The target is the protein ApaG from Alphaproteobacteria: MYSQTTRDIEVTVKPFYLDDQSSPGDNHFVWAYRVRIVNKGSRTVQLLRRHWVITDAIGRVQEVKGPGVVGEQPVLRPGDAYEYTSGTPLPTPSGIMVGTYEMEDEDGSAFDIAIPAFSLDSPHEKPRLN

The starting design is an 85-residue minibinder: SIEMQIKEKQKELIKVAKRVGADPFLIIALREAVLIVEYMENPEAKREWFKMFLSIAIYHEKHVKDEELKNLLKEYISILREKLK

This is the structural model for those sequences.
């Protein structure tokens, strides 16, 4: 489990390899990741956009940008938590993800919060060593 | 366009999946898929995501018992295969 706090907003991520949704023989590997966002601050915030940077095992980089998460732009009052699960594909049996959420506070000011970098691991990386 | 057909089918699938109480992971995967179709700019990366959507759709089509949802998944699979040709 990976965690990071920015401006009293805690982001926690837990990745899971999806064996049943992957095809290692076709170089197609899929993970889910569960994200929990907790507003430990005193101000209401809204998640507006996400930006993921995803790097595969041979260094190829893709970016996922867009409004909201899973079709929502949650409003988090002080003490609120929001949890969602999403997925990501790679053409390699491992990789890394890192990102940011763009938030807006009560005054309409936008700011970024960090999503902790986490590894995407599978049983298929280095198959001769396992 | 094929991408518009994909997006329209994704939204229809979400509506039906929620109504019949389908596996929550299918609903989550479909919601993310709508955003990728709308906002992913890199065509090589986007193609990898379409492969993921296809894999997930095939898995759920085999396991879903609701006939309406199963038929919509078959239509979605067909459109995704056409896109990936």

The site lies mostly on the target's strands. It includes a run from T85 to P91, nonpolar side chains such as V30, V64 and V70, and the polar Q21, H28, R50 and Q62. The binder meets it with its second and third helices. All structures here, and all verdicts on binding, are computed rather than measured. Each candidate is compared with the baseline, the best design so far.

## Candidate 1: position 40

How does M to A at position 40 affect recognition of the target? Predicted recognition suffers. The binder's M40 sits in a loop and rests on target V64. With alanine, no reliable bound arrangement emerges, so lost nonpolar contact is only a possible explanation. M40 stays.

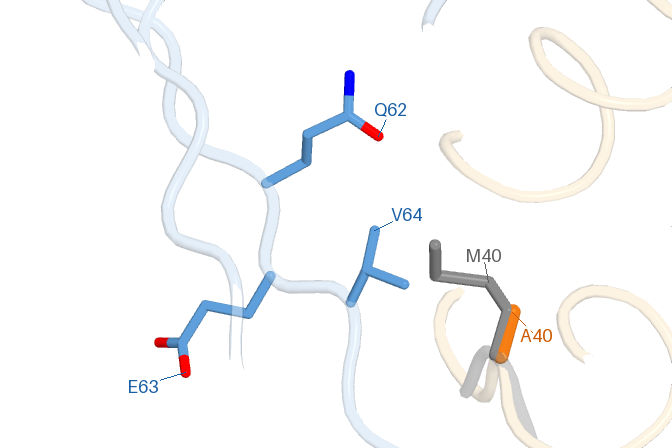
M to A at position 40, laid onto the baseline's pose, with the old side chain gray, the new one orange and target Q62, E63 and V64 blue. In every panel, a dashed line is a polar contact in that particular model; some don't hold up in repeat predictions, and the text doesn't count them.

## Candidate 2: positions 10 and 31

Would Q to A at position 10, with R to H at position 31, be a step backward? No, a large predicted step forward. Position 10, in the first helix, has no lasting target contact either way. In the second helix, R31 touches target V70 and forms a salt bridge with target E72, whereas H31 lies against target V70 and G71. Binder F25 and I28 also gain contacts, while I36 loses one. A compact ring may suit this spot, but neither change is tested alone. Both enter the baseline.

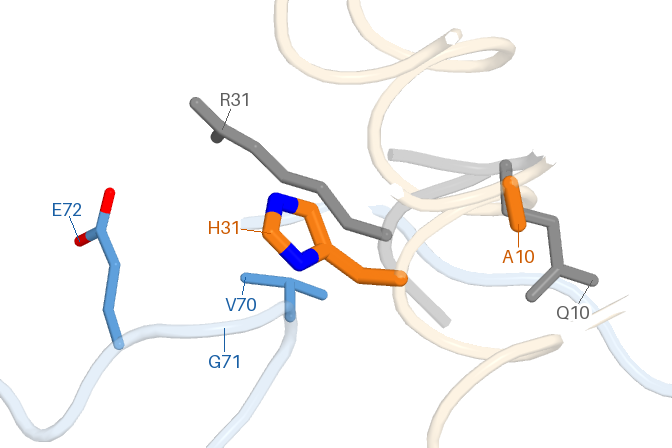
R to H at position 31 and Q to A at position 10, with target V70, G71 and E72.

## Candidate 3: position 40

Is M to Y at position 40 likely to strengthen binding? No, it is predicted to weaken it greatly. Binder M40 now only grazes target Q62, E63 and V64, and the tyrosine candidate cannot be placed with confidence. Since alanine also loses, this loop may prefer a long, flexible side chain. M40 stays.

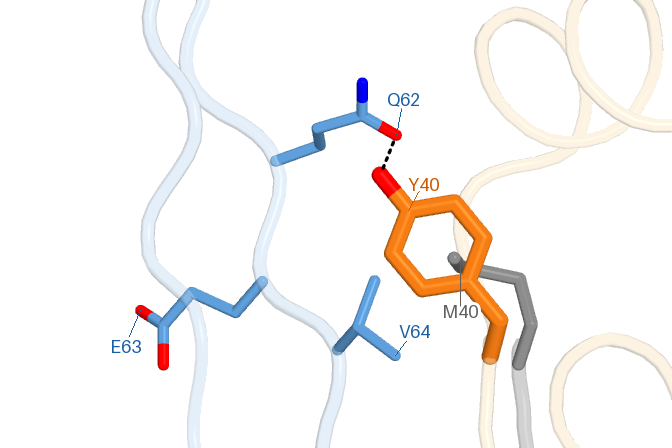
M to Y at position 40, with target Q62, E63 and V64.

## Candidate 4: position 28

Does the binder bind better with I to L at position 28? No, modelled binding is worse. From the second helix, I28 contacts target V70, T85 and S86. Leucine keeps V70 and T85 but misses S86, which gains a hydrogen bond from binder E32. Leucine's different branching may fit the strand less well. I28 stays.

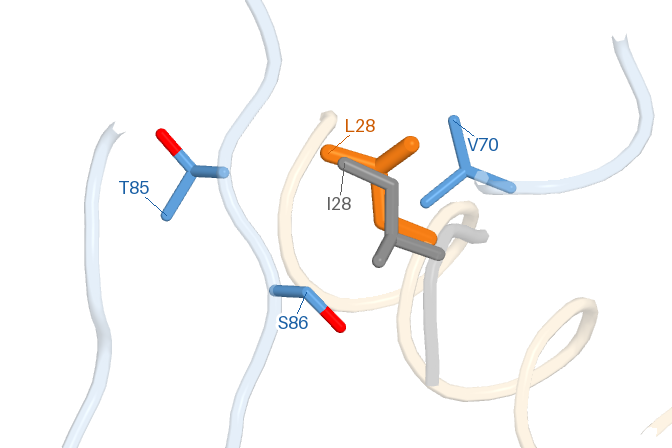
I to L at position 28, with target V70, T85 and S86.

## Candidate 5: position 55

What does S to E at position 55 do to recognition? Predicted recognition suffers badly. S55, in the third helix, sits against target Q21 and hydrogen bonds to target H28. Glutamate loses that bond and hardly reaches Q21, while binder F25 loses part of its packing. A longer, charged side chain may shift how the helices sit. S55 stays.

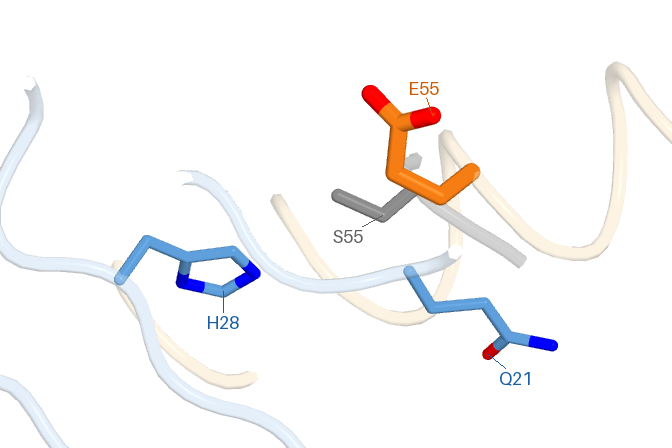
S to E at position 55, with target Q21 and H28.

## Candidate 6: position 48

Would E to V at position 48 set the binder back? Yes, computed binding worsens. E48, in the third helix, only brushes target H28 and P89 to P91. Valine settles on target P89 and L90, but binder F25 loses target A32 and binder Y59 loses target D20. The short, branched side chain may gain its contacts at a cost elsewhere. The baseline stands.

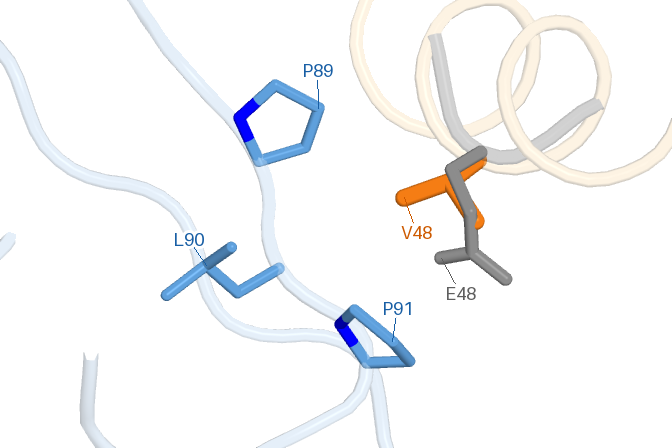
E to V at position 48, with target P89, L90 and P91.

## Candidate 7: positions 32 and 48

Is E to D at position 32, with E to Q at position 48, likely to strengthen binding? No, the pair is predicted to be neutral. In the second helix, the salt bridge from E32 to target R50 gives way to a hydrogen bond from D32 to target S86. Binder Q48, like the glutamate before it, only skims the target. The changes could each be harmless or could offset one another, and neither is kept.

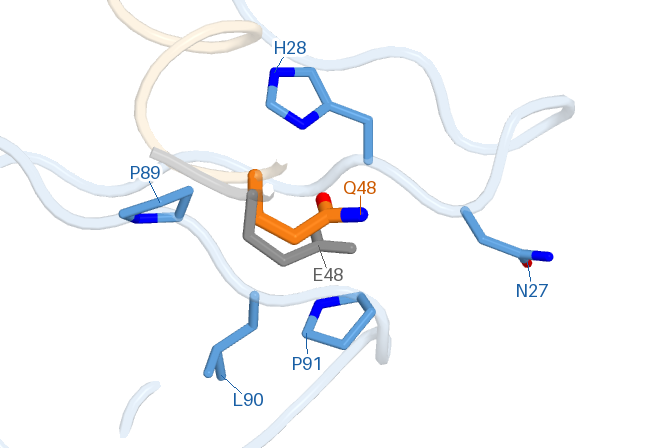
E to Q at position 48, with target N27, H28 and P89 to P91.

## Candidate 8: position 25

Does the binder bind better with F to E at position 25? No, predicted binding is far worse. The ring of F25, in the second helix, spreads over target L18, A32 and T85 to G87. Glutamate holds none of these, and binder S55 loses its hydrogen bond to target H28. This patch probably needs a broad nonpolar cover, which a carboxylate cannot supply. F25 stays.

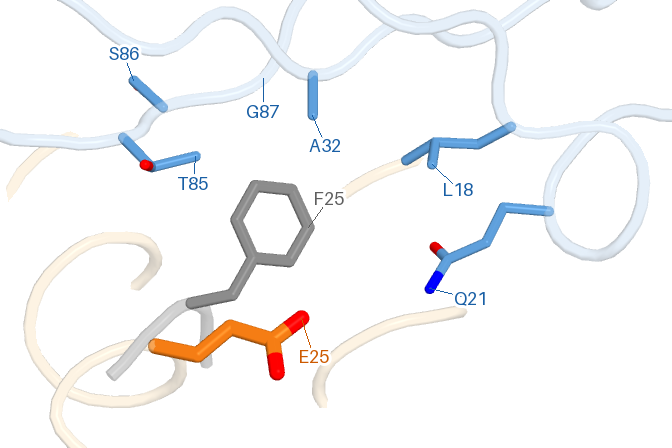
F to E at position 25, with target L18, Q21, A32 and T85 to G87.

## Candidate 9: position 55

How does recognition respond to S to Q at position 55? It is predicted to fall sharply. Glutamine keeps serine's hydrogen bond to target H28 and adds one to the backbone of target Q21, yet binder F25 loses target L18, A32 and G87. Glutamate here also disturbs F25, which suggests that size matters more than charge. S55 stays.

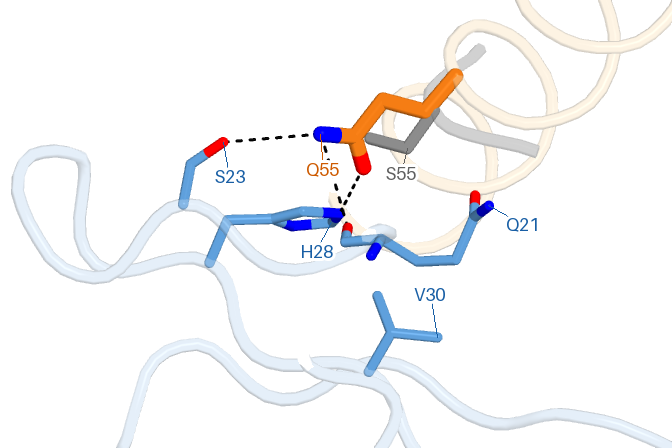
S to Q at position 55, with target Q21, S23, H28 and V30.

## Candidate 10: position 39

Would Y to F at position 39 be a step backward? Yes, modelled binding worsens greatly. Both rings, at the end of the second helix, rest on target P67. Only a hydroxyl group is removed, and the contacts do not explain why it matters so much. Y39 stays.

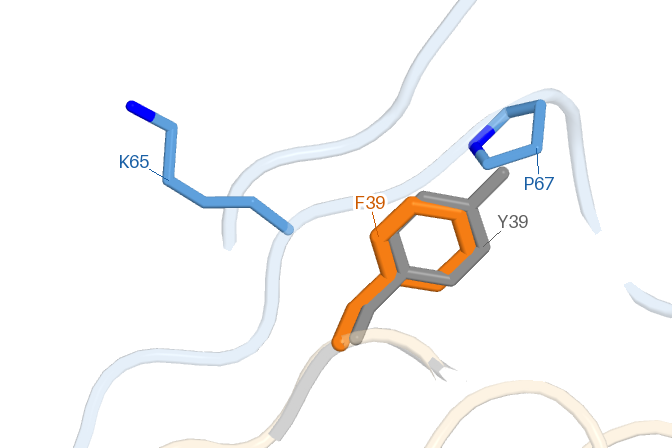
Y to F at position 39, with target K65 and P67.

## Candidate 11: position 52

Is M to Q at position 52 likely to strengthen binding? No, much weaker binding is expected. M52, in the third helix, nestles against target V30 and G87 to P89, while the glutamine candidate finds no dependable placement. The side chains are similar in length, so putting a polar amide on this largely nonpolar patch is a plausible cause. M52 stays.

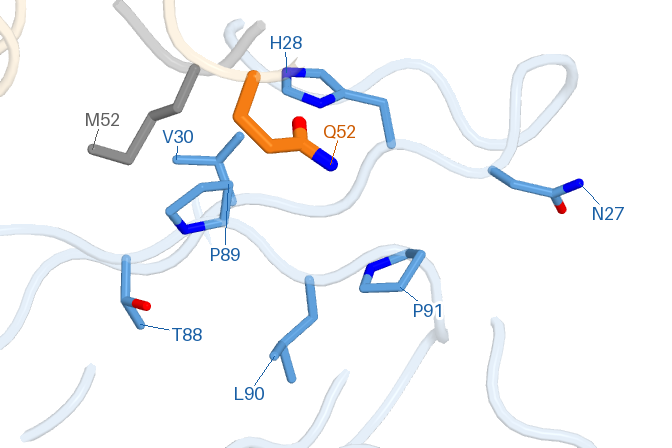
M to Q at position 52, with target N27, H28, V30 and T88 to P91.

## Candidate 12: position 48

Does the binder bind better with E to L at position 48? Yes, predicted binding is better. Where glutamate makes only glancing contact, leucine lies against target P89, L90 and P91. Valine misses P91 and costs contacts elsewhere, so this position seems to need reach as well as nonpolar character. L48 joins the baseline.

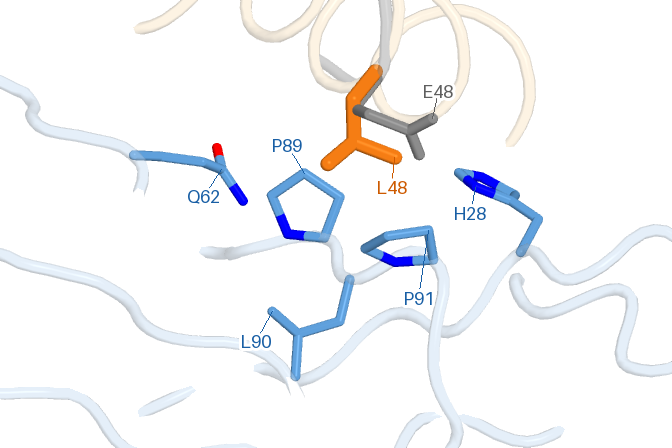
E to L at position 48, with target H28, Q62 and P89 to P91.

## Candidate 13: position 32

What is the effect of E to N at position 32 on recognition? Computed recognition suffers severely. Asparagine trades the salt bridge with target R50 for a hydrogen bond to target S86, and the third helix's hydrogen bonds rearrange. Aspartate makes the same trade in candidate 7 with no net loss, though alongside another change. A negative charge near target R50 may therefore matter even without a direct bridge. E32 stays.

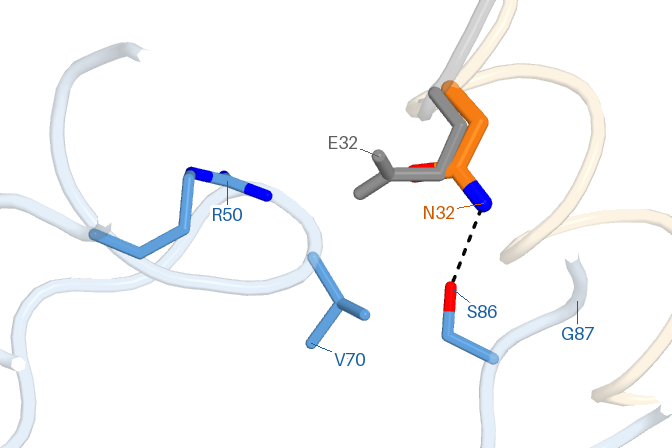
E to N at position 32, with target R50, V70, S86 and G87.

## Candidate 14: position 59

Would Y to S at position 59 be a step backward? No, a predicted step forward. Y59, in the third helix, leans on target D20 and Q21. Serine instead hydrogen bonds to Q21, and binder S55 gains bonds to the same residue, although binder F25 gives up some packing. A small hydroxyl side chain may suit this polar edge better than a bulky ring. S59 is carried forward.

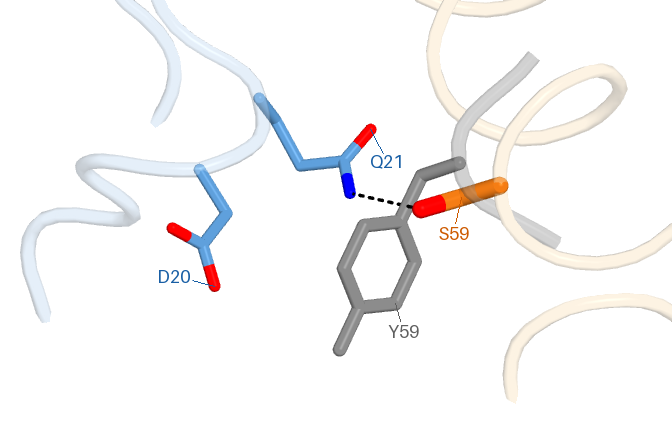
Y to S at position 59, with target D20 and Q21.

## Candidate 15: position 51

Is K to H at position 51 likely to strengthen binding? No, the expected effect is neutral. Either side chain reaches from the third helix to target H28, and losing the hydrogen bond between H28 and the backbone of binder L48 appears to cost little. K51 stays.

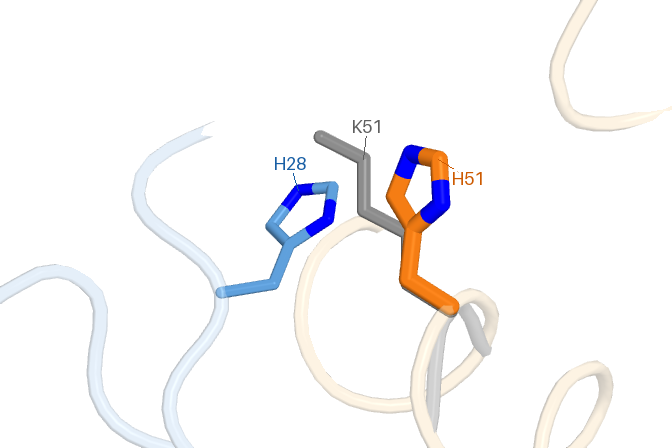
K to H at position 51, with target H28.

## Candidate 16: position 52

Does the binder bind better with M to L at position 52? No, modelled binding is far worse. Leucine keeps target V30, T88 and P89 but loses G87, and binder F25 comes away from target T85 and S86. Together with the glutamine result, this suggests a need for both methionine's nonpolar character and its unbranched shape. M52 stays.

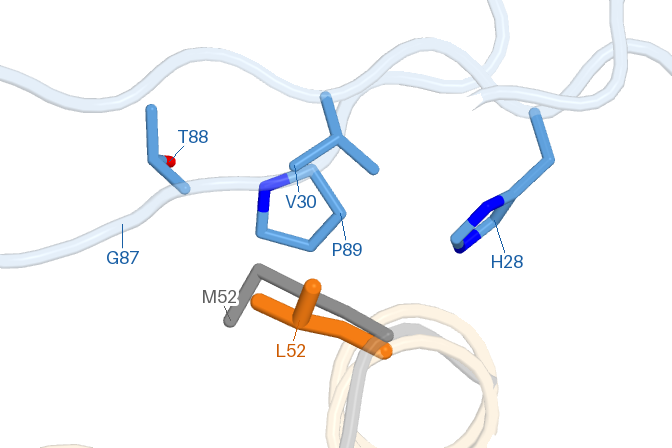
M to L at position 52, with target H28, V30 and G87 to P89.

## Candidate 17: positions 39 and 49

How do Y to L at position 39 and W to L at position 49 together affect recognition? Predicted recognition drops steeply. In the baseline, binder Y39 covers target G66 and P67. W49, in the third helix, hydrogen bonds to target Q62 and spans target V64 and G87 to P89. With both leucines, no convincing complex forms. Lost aromatic surface is a likely cause, but the blame cannot be divided between the changes. Both rings stay.

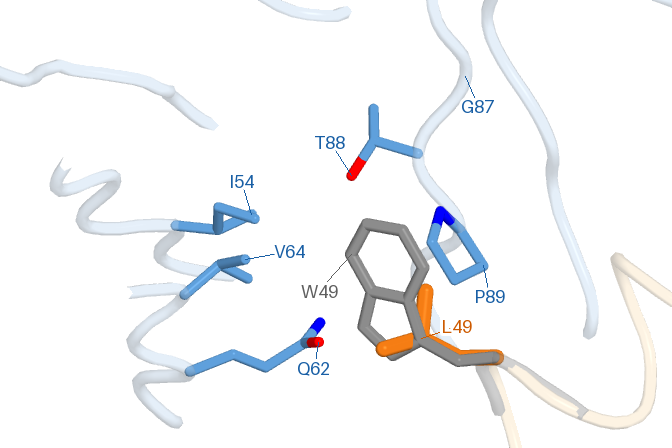
W to L at position 49, laid onto the baseline's pose, with target I54, Q62, V64 and G87 to P89.

## Candidate 18: position 28

Would I to N at position 28 set the binder back? No, computed binding improves. Asparagine keeps the contact with target V70 and replaces packing against target T85 and S86 with a hydrogen bond to the T85 backbone. Binder F25 regains target A32 and G87, and binder E32 bonds to the backbone of target V70. Leucine also gives up target S86 but cannot make asparagine's hydrogen bond, which may explain their opposite outcomes. N28 joins the baseline.

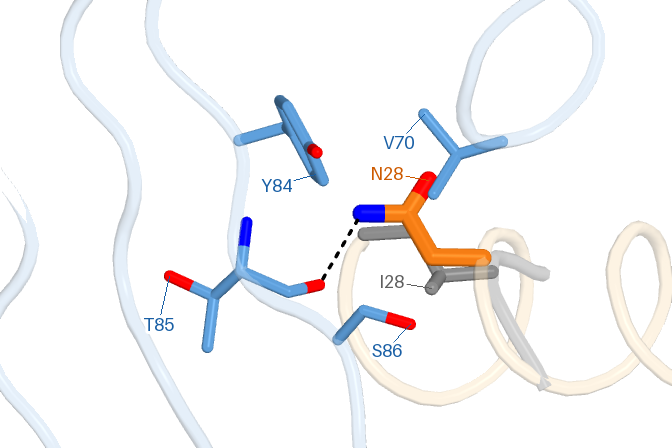
I to N at position 28, with target V70 and Y84 to S86.

## Candidate 19: position 31

Is H to P at position 31 likely to strengthen binding? No, predicted binding is about the same. Proline, like histidine, sits on target V70 and G71, so either compact ring may suffice. Shifts elsewhere, including a salt bridge from binder K18 to target E72, bring no net gain. H31 stays.

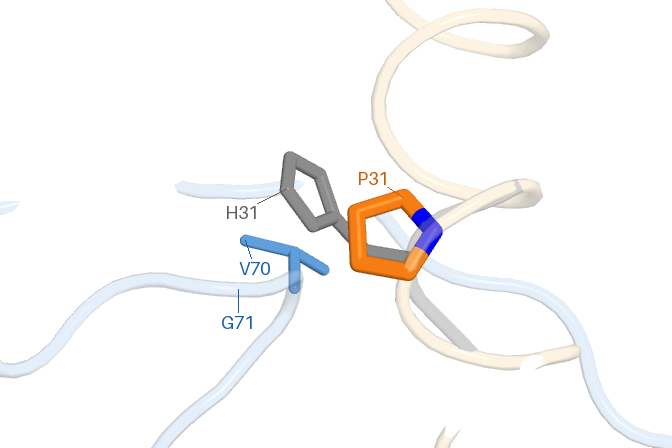
H to P at position 31, with target V70 and G71.

## The best design and what the target favors

The best design overall is candidate 18: SIEMQIKEKAKELIKVAKRVGADPFLINALHEAVLIVEYMENPEAKRLWFKMFLSIAISHEKHVKDEELKNLLKEYISILREKLK

It carries Q to A at position 10, I to N at 28, R to H at 31, E to L at 48 and Y to S at 59. Its interface is modelled with confidence, and it is predicted to bind far better than the starting design.

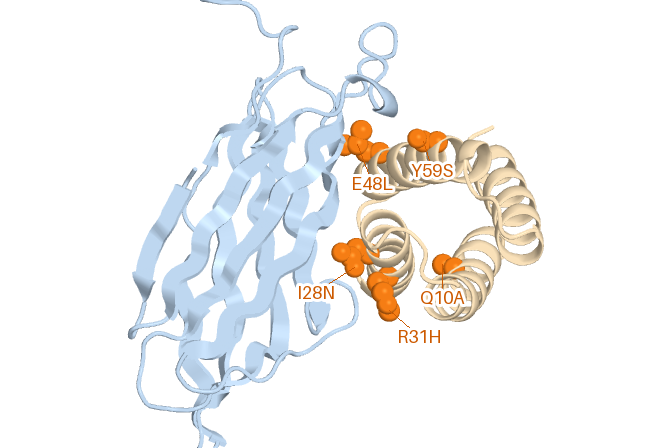
The whole final complex, with the target pale blue, the binder pale orange and side chains that differ from the start as orange spheres.

The predictions favor a nonpolar core over the target's T85 to P91 stretch, made of the binder's aromatic F25 and W49, its unbranched M52 and a leucine at position 48. Around that core, they favor a negative charge at binder position 32 near target R50, an asparagine at 28 that bonds to the target backbone, and small serines at 55 and 59 beside target Q21. They also favor keeping binder Y39 and M40, while position 31 accepts histidine or proline and position 51 lysine or histidine.

On the binder, the predictions argue against glutamate at 25, leucine at 28, a neutral amide at 32, removing the hydroxyl at 39, alanine or tyrosine at 40, valine at 48, a polar or branched replacement at 52, and longer side chains at 55.